# Tuning a nanobody's CDR3 against a strand and helix on a bacterial protein

The surface covered by this nanobody consisted mainly of a beta strand and a neighbouring helix on an unannotated bacterial protein. It mixed small and branched hydrophobic side chains with polar and charged ones. All structures and binding outcomes here came from computation, and none was measured.

Target sequence: MSELDITVKDVSGAQRQEVTVPGNAAALKIIAALVNQMNLPVNSPDNTPMSYKFHHEETGRQIKDEMTLLEAGVSNGDSLRLVPEIVAG

Starting nanobody, 122 residues: QVQLAESGGGLVQAGGSLRLSCAASGRTSRITEMGWFRQAPGKERDFVAGIIISSGSTYYADSVKGRFTITRDNYKNTLYLQMDSLKPEDTAVYYCKGLPAFPLPDVYIYVWGQGTLVTVSS

The two are predicted to dock like this:
Amino acid sequence: MSELDITVKDVSGAQRQEVTVPGNAAALKIIAALVNQMNLPVNSPDNTPMSYKFHHEETGRQIKDEMTLLEAGVSNGDSLRLVPEIVAG
Amino acid sequence: QVQLAESGGGLVQAGGSLRLSCAASGRTSRITEMGWFRQAPGKERDFVAGIIISSGSTYYADSVKGRFTITRDNYKNTLYLQMDSLKPEDTAVYYCKGLPAFPLPDVYIYVWGQGTLVTVSS
Repeated sequence: MSELDITVKDVSGAQRQEVTVPGNAAALKIIAALVNQMNLPVNSPDNTPMSYKFHHEETGRQIKDEMTLLEAGVSNGDSLRLVPEIVAG
Repeated sequence: QVQLAESGGGLVQAGGSLRLSCAASGRTSRITEMGWFRQAPGKERDFVAGIIISSGSTYYADSVKGRFTITRDNYKNTLYLQMDSLKPEDTAVYYCKGLPAFPLPDVYIYVWGQGTLVTVSS
């Protein structure tokens, strides 16, 4: 089983949750599940839609939505930050 | 929102007993699997015991078999770990782990509690 034990943080780092996720699922699917599970806002305070991206703290890189976490080089114990992005209109 | 909260940790003499609790709250009405893990200082997080909610099937690490018992209170949505005949090597932070149902069938994400410390003195 290609499971990964990671810490997921919100953009500020103040909210964090330890989770185990499938390392061979696309990042987009994992992000969608985490946004729902952590009840993260999907609109900015001015009602602009947002999407979330994983930022891999250990490498400083953003993970592309279509990549798996294993493909992106995520290891057990790593931290991923969910960073909101404004959806371009 | 899924939250797991462990309690019941503390200091106990070798040979003693403790019961740990893991209360599940929030949108947790459908938890399919739960379990206990532990991490001693400087060591990796190790499996202790698990339960499949639908079947009631339980599983134990060899190091705790016969001494620890995992149970669940379906009414309270609470997982317990009864720890008997405790040894100093059982000293660790104990974590509860759960698998909530997700709307995405191909994605399984396990949630961890923040842990409860168990110290077993000789």

Residues are numbered sequentially along each chain, without an antibody numbering scheme. Every mutation was in the binder, and each design was built on and compared with the best one so far, called the baseline.

## The CDR3 loop and its base

Design 1 combined L104A, P105V and Y110D in CDR3. The starting nanobody had no reliable placement on the target, so the original residues had no assignable partners. The combination was expected to reduce affinity and was dropped. The binder still found no convincing position, which left nothing to explain the result or single out a mutation.

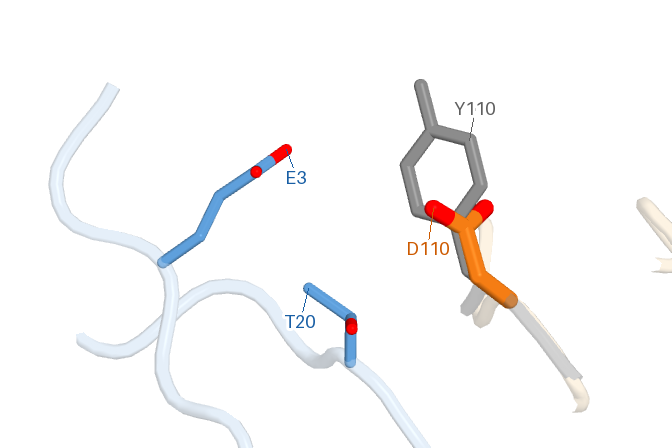
Y110D near target Glu3 and Thr20, with the old side chain in gray, the new one in orange and target residues in blue. In every panel, a dashed line is a polar contact in that particular model; some don't hold up in repeat predictions, and the text doesn't count them.

Design 2 made L99R at the beginning of CDR3, where the leucine likewise had no known partner. This was expected to enhance affinity greatly, and it became the baseline. The complex now had a defined arrangement, yet Arg99 made no consistent contact with the target. An indirect effect on the loop's shape was possible, but the contacts did not explain the gain.

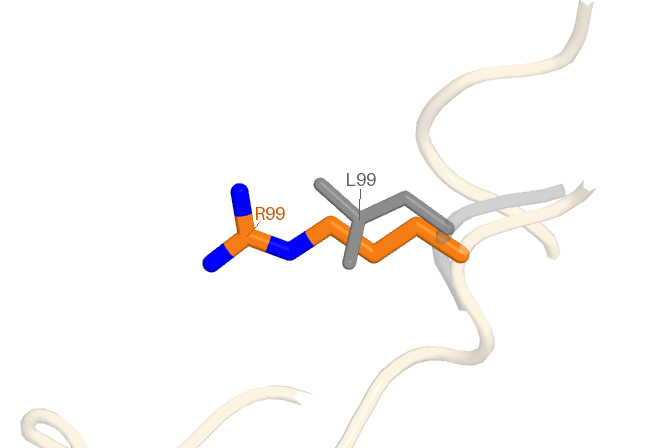
L99R, with no target residue near enough to be drawn.

## The end of CDR3 along the target's strand

Design 3 introduced V111T. Binder Val111 had rested against target Gln17 on the strand and Gln37 on the helix. A large reduction in affinity was expected, and valine stayed. With threonine, the binder could no longer be placed reliably. Since the two side chains have nearly the same shape, the likely problem was putting a hydroxyl where a methyl group had packed.

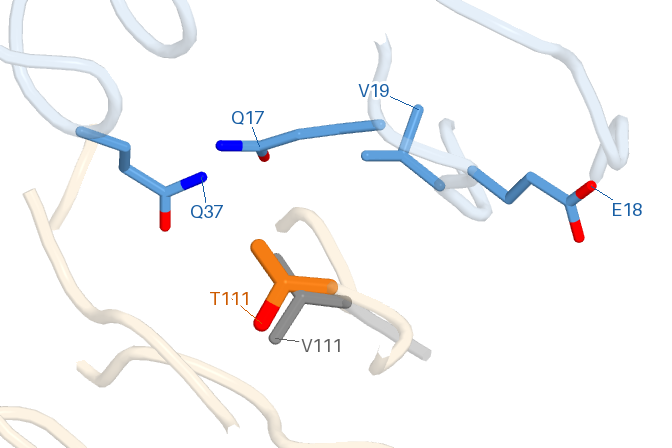
V111T beside target Gln17, Glu18, Val19 and Gln37.

Design 4 replaced the same valine, between the same target glutamines, through V111P. It too was expected to reduce affinity sharply and was discarded. No dependable binding arrangement remained. Proline is nonpolar, but it restricts the backbone and lacks an amide hydrogen, which probably suited this extended stretch of the binder poorly.

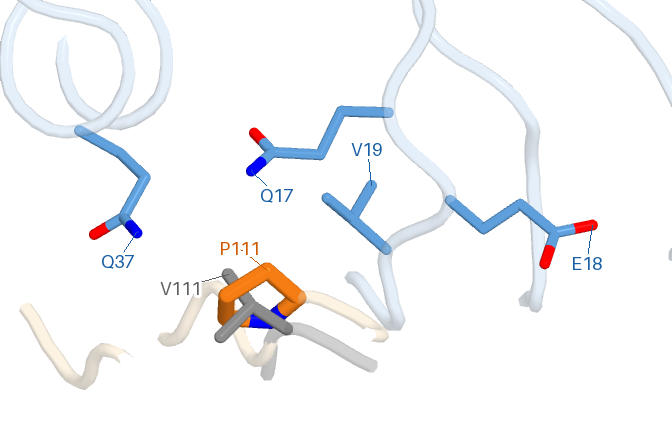
V111P with target Gln17, Glu18, Val19 and Gln37 around it.

Design 5 moved one position back with Y110M. Binder Tyr110 had formed a backbone-to-backbone hydrogen bond with target Thr20 and also packed against it. Affinity was expected to fall steeply, so the baseline stood. The model lost its defined docking position. Methionine can make the same backbone bond, which suggested that the flat ring had helped hold the chains in register.

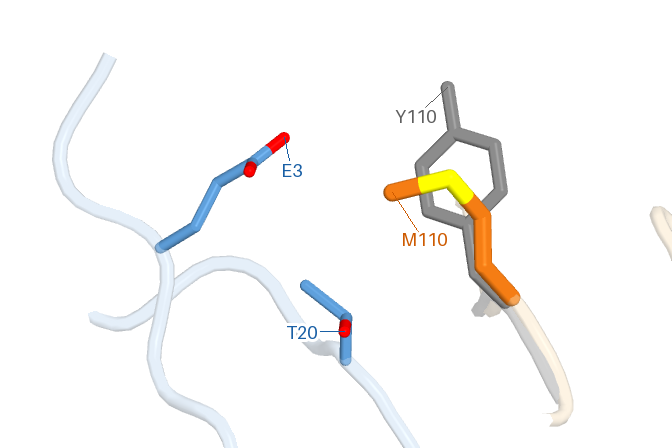
Y110M near target Glu3 and Thr20.

Design 6 tried Y110K at that same contact with target Thr20. The expected result was a severe reduction in affinity, and tyrosine was retained. Again the binder's placement became uncertain. A positive charge might have seemed a good match for nearby target Glu3, but a long, flexible chain apparently could not stand in for the ring.

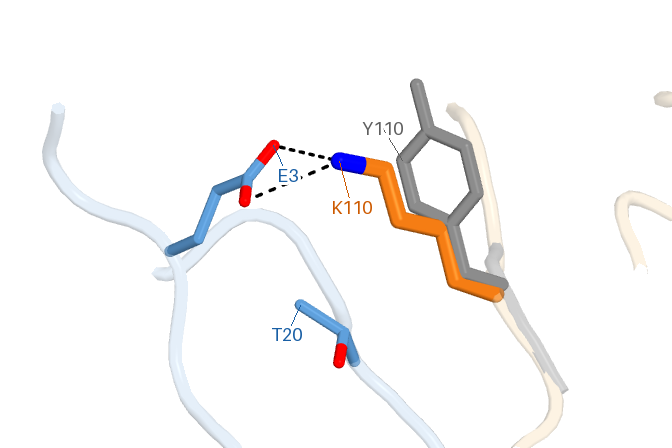
Y110K alongside target Glu3 and Thr20.

## The middle of CDR3, between helix and strand

Design 7 combined F102M, Y108F and I109T. Binder Phe102 had lain on target Ala32, Ala33 and Asn36 in the helix. Tyr108 had hydrogen-bonded to target Glu3 and leaned on Pro22, while Ile109 had packed against target Val21, Leu34 and Gln37. Together the mutations were expected to reduce affinity greatly, and none was kept. No trustworthy complex emerged. Removing a ring and a hydrogen-bonding group while making a hydrophobic contact polar offered several possible causes, which this design could not separate.

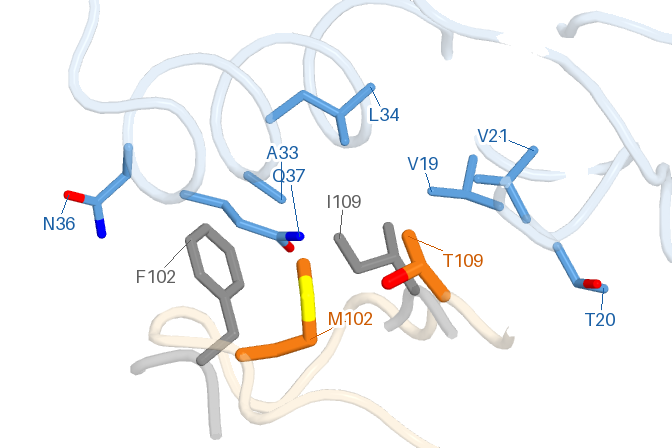
I109T and F102M, with target Val19, Val21, Ala33, Leu34, Asn36 and Gln37.

Design 8 made V107W, where the binder's valine had packed against target Lys29. This was expected to reduce affinity and was set aside. The tryptophan touched both Lys29 and Pro22 of the target, and binder Trp112 gained a backbone hydrogen bond to target Gln17. However, binder Phe102 came away from target Asn36. The large ring may have shifted the loop in exchange for its extra reach.

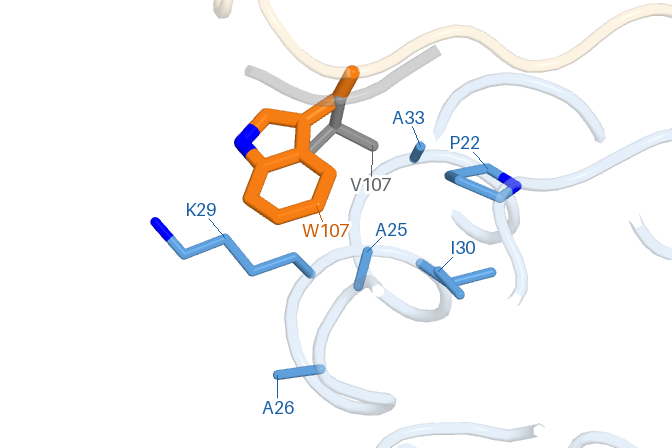
V107W among target Pro22, Ala25, Lys29, Ile30 and Ala33.

Design 9 put a polar side chain at that contact with target Lys29, using V107Q. Reduced affinity was again expected, leaving the baseline unchanged. Gln107 only grazed target Lys29, Ala32 and Ala33. A compact valine probably sat better against the hydrocarbon part of the lysine than a flexible amide did.

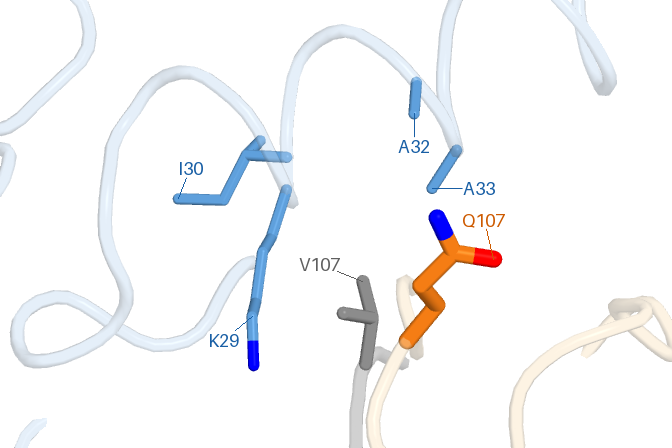
V107Q near target Lys29, Ile30, Ala32 and Ala33.

Design 10 tested Y108F alone, removing the hydroxyl from the tyrosine that had bonded to target Glu3 and packed on Pro22. The mutation was expected to reduce affinity and was not kept. Phe108 merely brushed target Thr20, Val21 and Pro22, and its neighbours rearranged. Binder Phe102 traded target Asn36 for Gln37, Ile109 traded target Gln37 for Val19, and Val107 picked up target Pro22. In this loop, the hydroxyl had probably helped anchor the bulky ring.

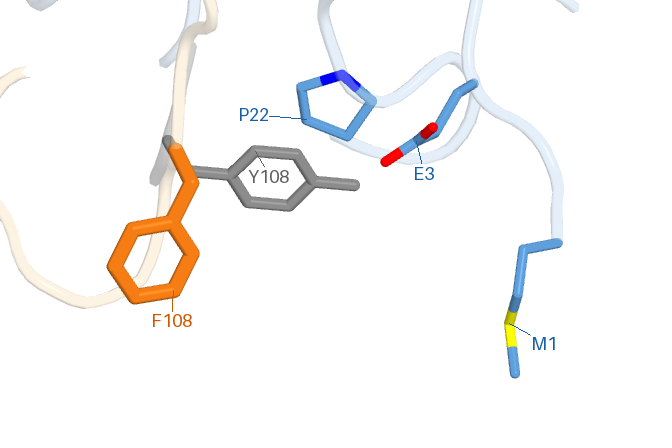
Y108F with target Met1, Glu3 and Pro22.

Design 11 made I109S. The binder's isoleucine had bridged target Val21 on the strand and Leu34 and Gln37 on the helix. A major loss of affinity was expected, and the mutation was rejected. The binder had no settled position afterwards. Serine was probably too small and polar for this hydrophobic groove, in keeping with the threonine in design 7.

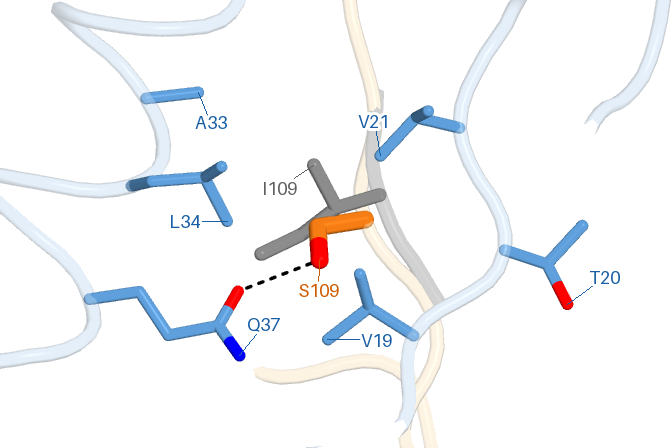
I109S facing target Val19, Val21, Ala33, Leu34 and Gln37.

Design 12 introduced F102K in place of the ring lying on target Ala32, Ala33 and Asn36. It was expected to reduce affinity substantially, so phenylalanine stayed. Lys102 found no lasting partner. Binder Ile109 shifted onto target Val19 and Ala33, while target Gln37 lost its packing with binder Ile109 and Val111 and its hydrogen bond to the Val2 backbone. The alanine patch offered nothing to a charge, and leaving it uncovered seemed to loosen the hold on the helix.

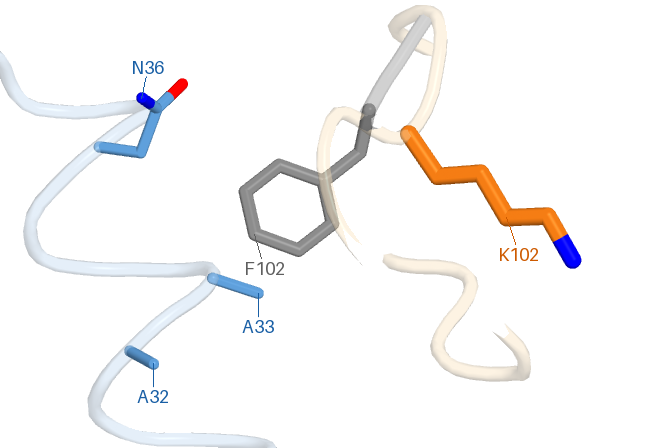
F102K over target Ala32, Ala33 and Asn36.

Design 13 returned to the valine resting on target Lys29 with V107Y. Here the expected reduction in affinity was large, and valine was kept. Tyr107 packed against target Lys29, Ala32 and Ala33, but binder Tyr108 lost its hydrogen bond to target Glu3. As with tryptophan, wider contact came with a loss elsewhere. Size alone could not be the explanation, since the larger tryptophan had done less harm.

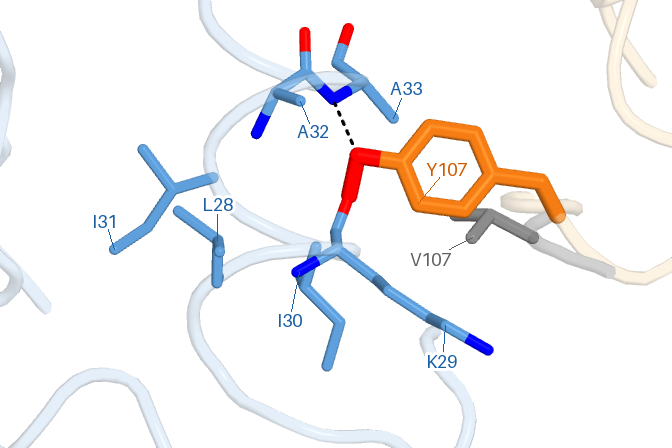
V107Y against target Lys29, Ile30, Ala32 and Ala33.

Design 14 made P105V alone, at a binder proline that had no regular contact with the target. This was expected to enhance affinity, and it joined L99R in the baseline. Val105 packed onto target Ala32 and Ala33, and binder Phe102 gained target Gln37, although Tyr108 loosened from target Pro22. Valine probably covered the exposed alanines well, perhaps helped by a freer backbone. Its presence in design 1, with other mutations and without Arg99, had concealed this potential.

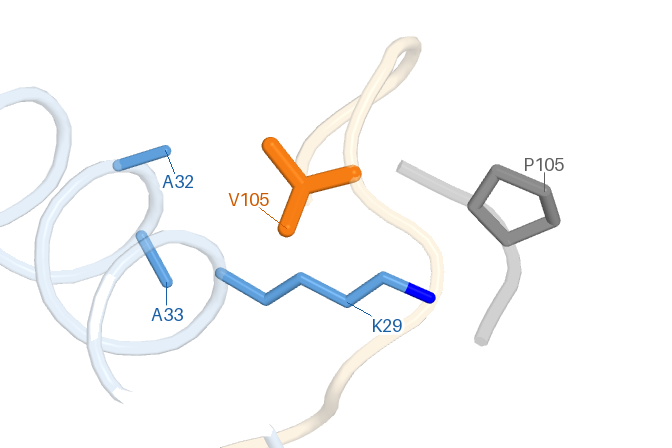
P105V by target Lys29, Ala32 and Ala33, with the old binder laid onto the new pose.

## CDR3 across both faces of the site

Design 15 combined F102I, Y108V and I109V. In the baseline, binder Phe102 had packed on target Ala33, Asn36 and Gln37, and Ile109 on target Val21, Leu34 and Gln37. Tyr108 by then had only glancing contact with target Glu3, Thr20 and Pro22. The set was expected to enhance affinity, and all of it was carried forward.

Ile102 kept target Ala33 and Asn36, Val108 skimmed target Thr20, Val21 and Pro22, and Val109 settled on target Val19 and Val21. Binder Trp112 also gained a backbone hydrogen bond to target Gln17. Smaller, beta-branched residues may have let the loop lie closer along the strand, though this design alone could not apportion the credit.

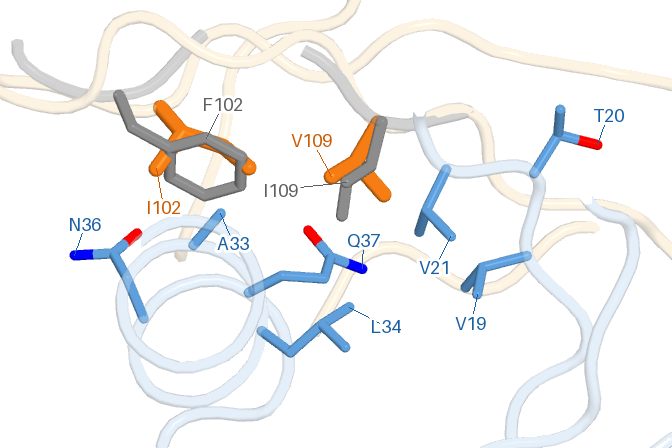
I109V and F102I, with target Val19, Val21, Ala33, Leu34, Asn36 and Gln37.

Design 16 reversed one of those mutations with I102F, where the isoleucine had covered target Ala33 and Asn36. Affinity was expected to drop, and isoleucine stayed. Phe102 added target Gln37, and binder Val107 reached target Ile30. On the strand side, though, binder Arg45 lost a salt bridge with target Glu18, and Trp112 lost its bond to target Gln17. This isolated a preference for isoleucine in this background, perhaps because the ring tipped the binder toward the helix.

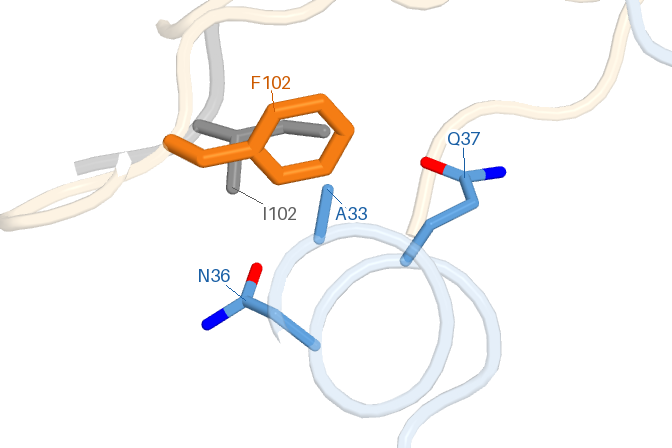
I102F beside target Ala33, Asn36 and Gln37.

Design 17 combined I102F, V108Y and V111L. Binder Ile102 had covered target Ala33 and Asn36, Val108 had lightly touched target Thr20 through Pro22, and Val111 had spanned target Gln17 and Gln37. The trio was expected to reduce affinity heavily and was discarded.

Phe102 held only target Ala33, Leu111 held only target Gln17, and Tyr108 remained peripheral. Binder Arg27 gained a hydrogen bond to target Asn39 and Pro100 met target Gln37, but the Val2 backbone lost its bond to that glutamine. The loss exceeded that from I102F alone, suggesting that added bulk at 108, 111 or both also fitted badly.

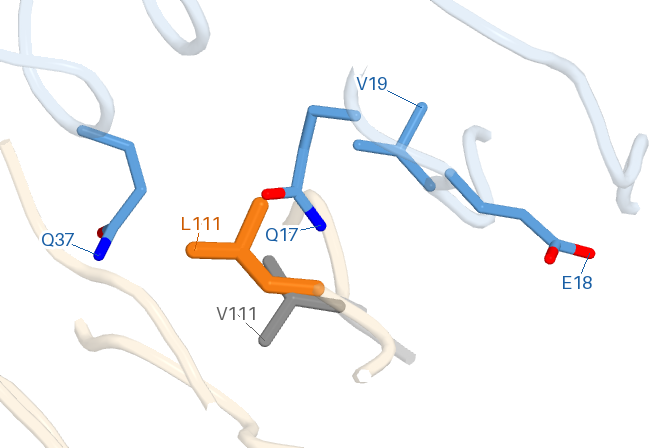
V111L next to target Gln17, Glu18, Val19 and Gln37.

Design 18 made Y110D alone, replacing the tyrosine that packed on target Thr20 and paired with its backbone. A reduction in affinity was expected, so the baseline held. Asp110 preserved the backbone bond but lost the packing and brought a negative charge near target Glu3. The salt bridge from binder Arg45 to target Glu18 also disappeared. Repulsion probably contributed, but methionine and lysine had fared poorly on an earlier baseline too, making the missing ring the likelier common cause.

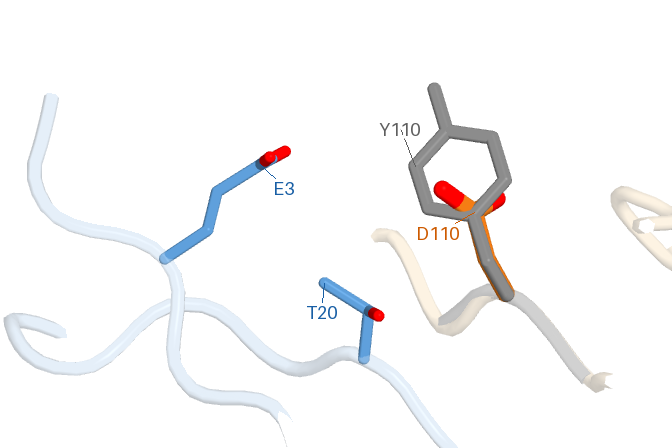
Y110D close to target Glu3 and Thr20.

Design 19 brought together I102F, V108E and V109I. Binder Ile102 had sat on target Ala33 and Asn36, Val108 had brushed target Thr20 through Pro22, and Val109 had packed on target Val19 and Val21. These mutations were expected to reduce affinity and were not adopted.

Phe102 again added target Gln37, Glu108 made only faint contact, and Ile109 exchanged target Val19 for Ala33 and Gln37. Binder Arg30 gained a hydrogen bond to target Asn36 and Val107 met target Ile30, while Trp112 lost its bond to target Gln17. The apparent drift toward the helix resembled design 16, so the result could not be pinned on the glutamate or on Ile109.

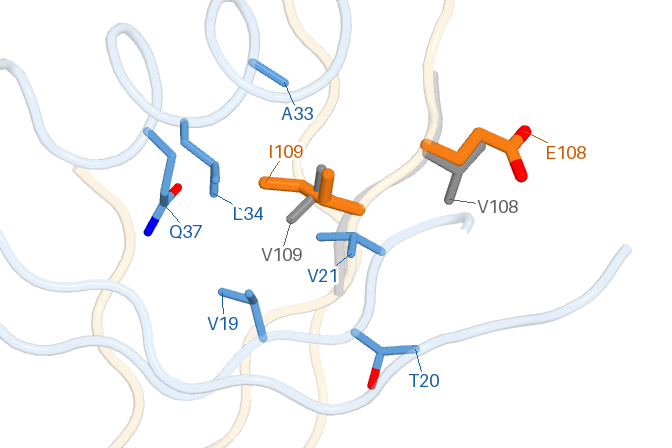
V109I and V108E, with target Val19, Thr20, Val21, Ala33, Leu34 and Gln37.

## The whole interface

The best overall was design 15, carrying L99R, F102I, P105V, Y108V and I109V. It was expected to enhance affinity greatly over the starting nanobody, and its interface was modelled with confidence.

Final sequence: QVQLAESGGGLVQAGGSLRLSCAASGRTSRITEMGWFRQAPGKERDFVAGIIISSGSTYYADSVKGRFTITRDNYKNTLYLQMDSLKPEDTAVYYCKGRPAIPLVDVVVYVWGQGTLVTVSS

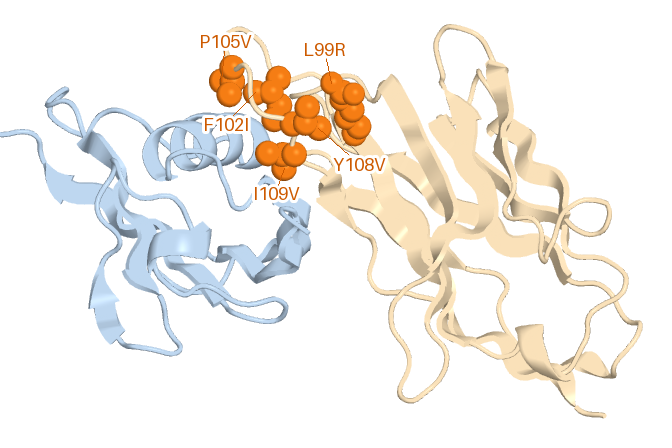
The whole complex, with the target in pale blue, the binder in pale orange and side chains that differ from the start as orange spheres.

Along the target's strand, the predictions favored backbone pairing supported by hydrophobic packing. Binder Tyr110 paired with target Thr20 and seemed to need its ring. Val109 covered target Val19 and Val21, while Val111 fitted between target Gln17 and Gln37. The unmutated framework residue Trp112 extended this contact, hydrogen-bonding to target Gln17, Glu18 and Thr20 and packing on Glu18 and Val19.

On the helix, the predictions favored compact, branched, nonpolar side chains: binder Ile102 on target Ala33 and Asn36, Val105 on target Ala32 and Ala33, and Val107 on target Lys29. Around these, binder Asp106 and Arg45 formed salt bridges with target Lys29 and Glu18 respectively, and the backbone of binder Gln1 and Val2 bonded to target Gln37. Arg99 was strongly favored over leucine despite lacking a steady contact, while valine at 108 was supported only as part of a combination.

The predictions argued against polar residues at binder positions 107, 109 and 111, lysine at 102, proline at 111, aromatic rings at 107, and each tested replacement of Tyr110. They favored side chains that covered the helix while leaving the strand contacts intact, even over larger ones that touched more of the target.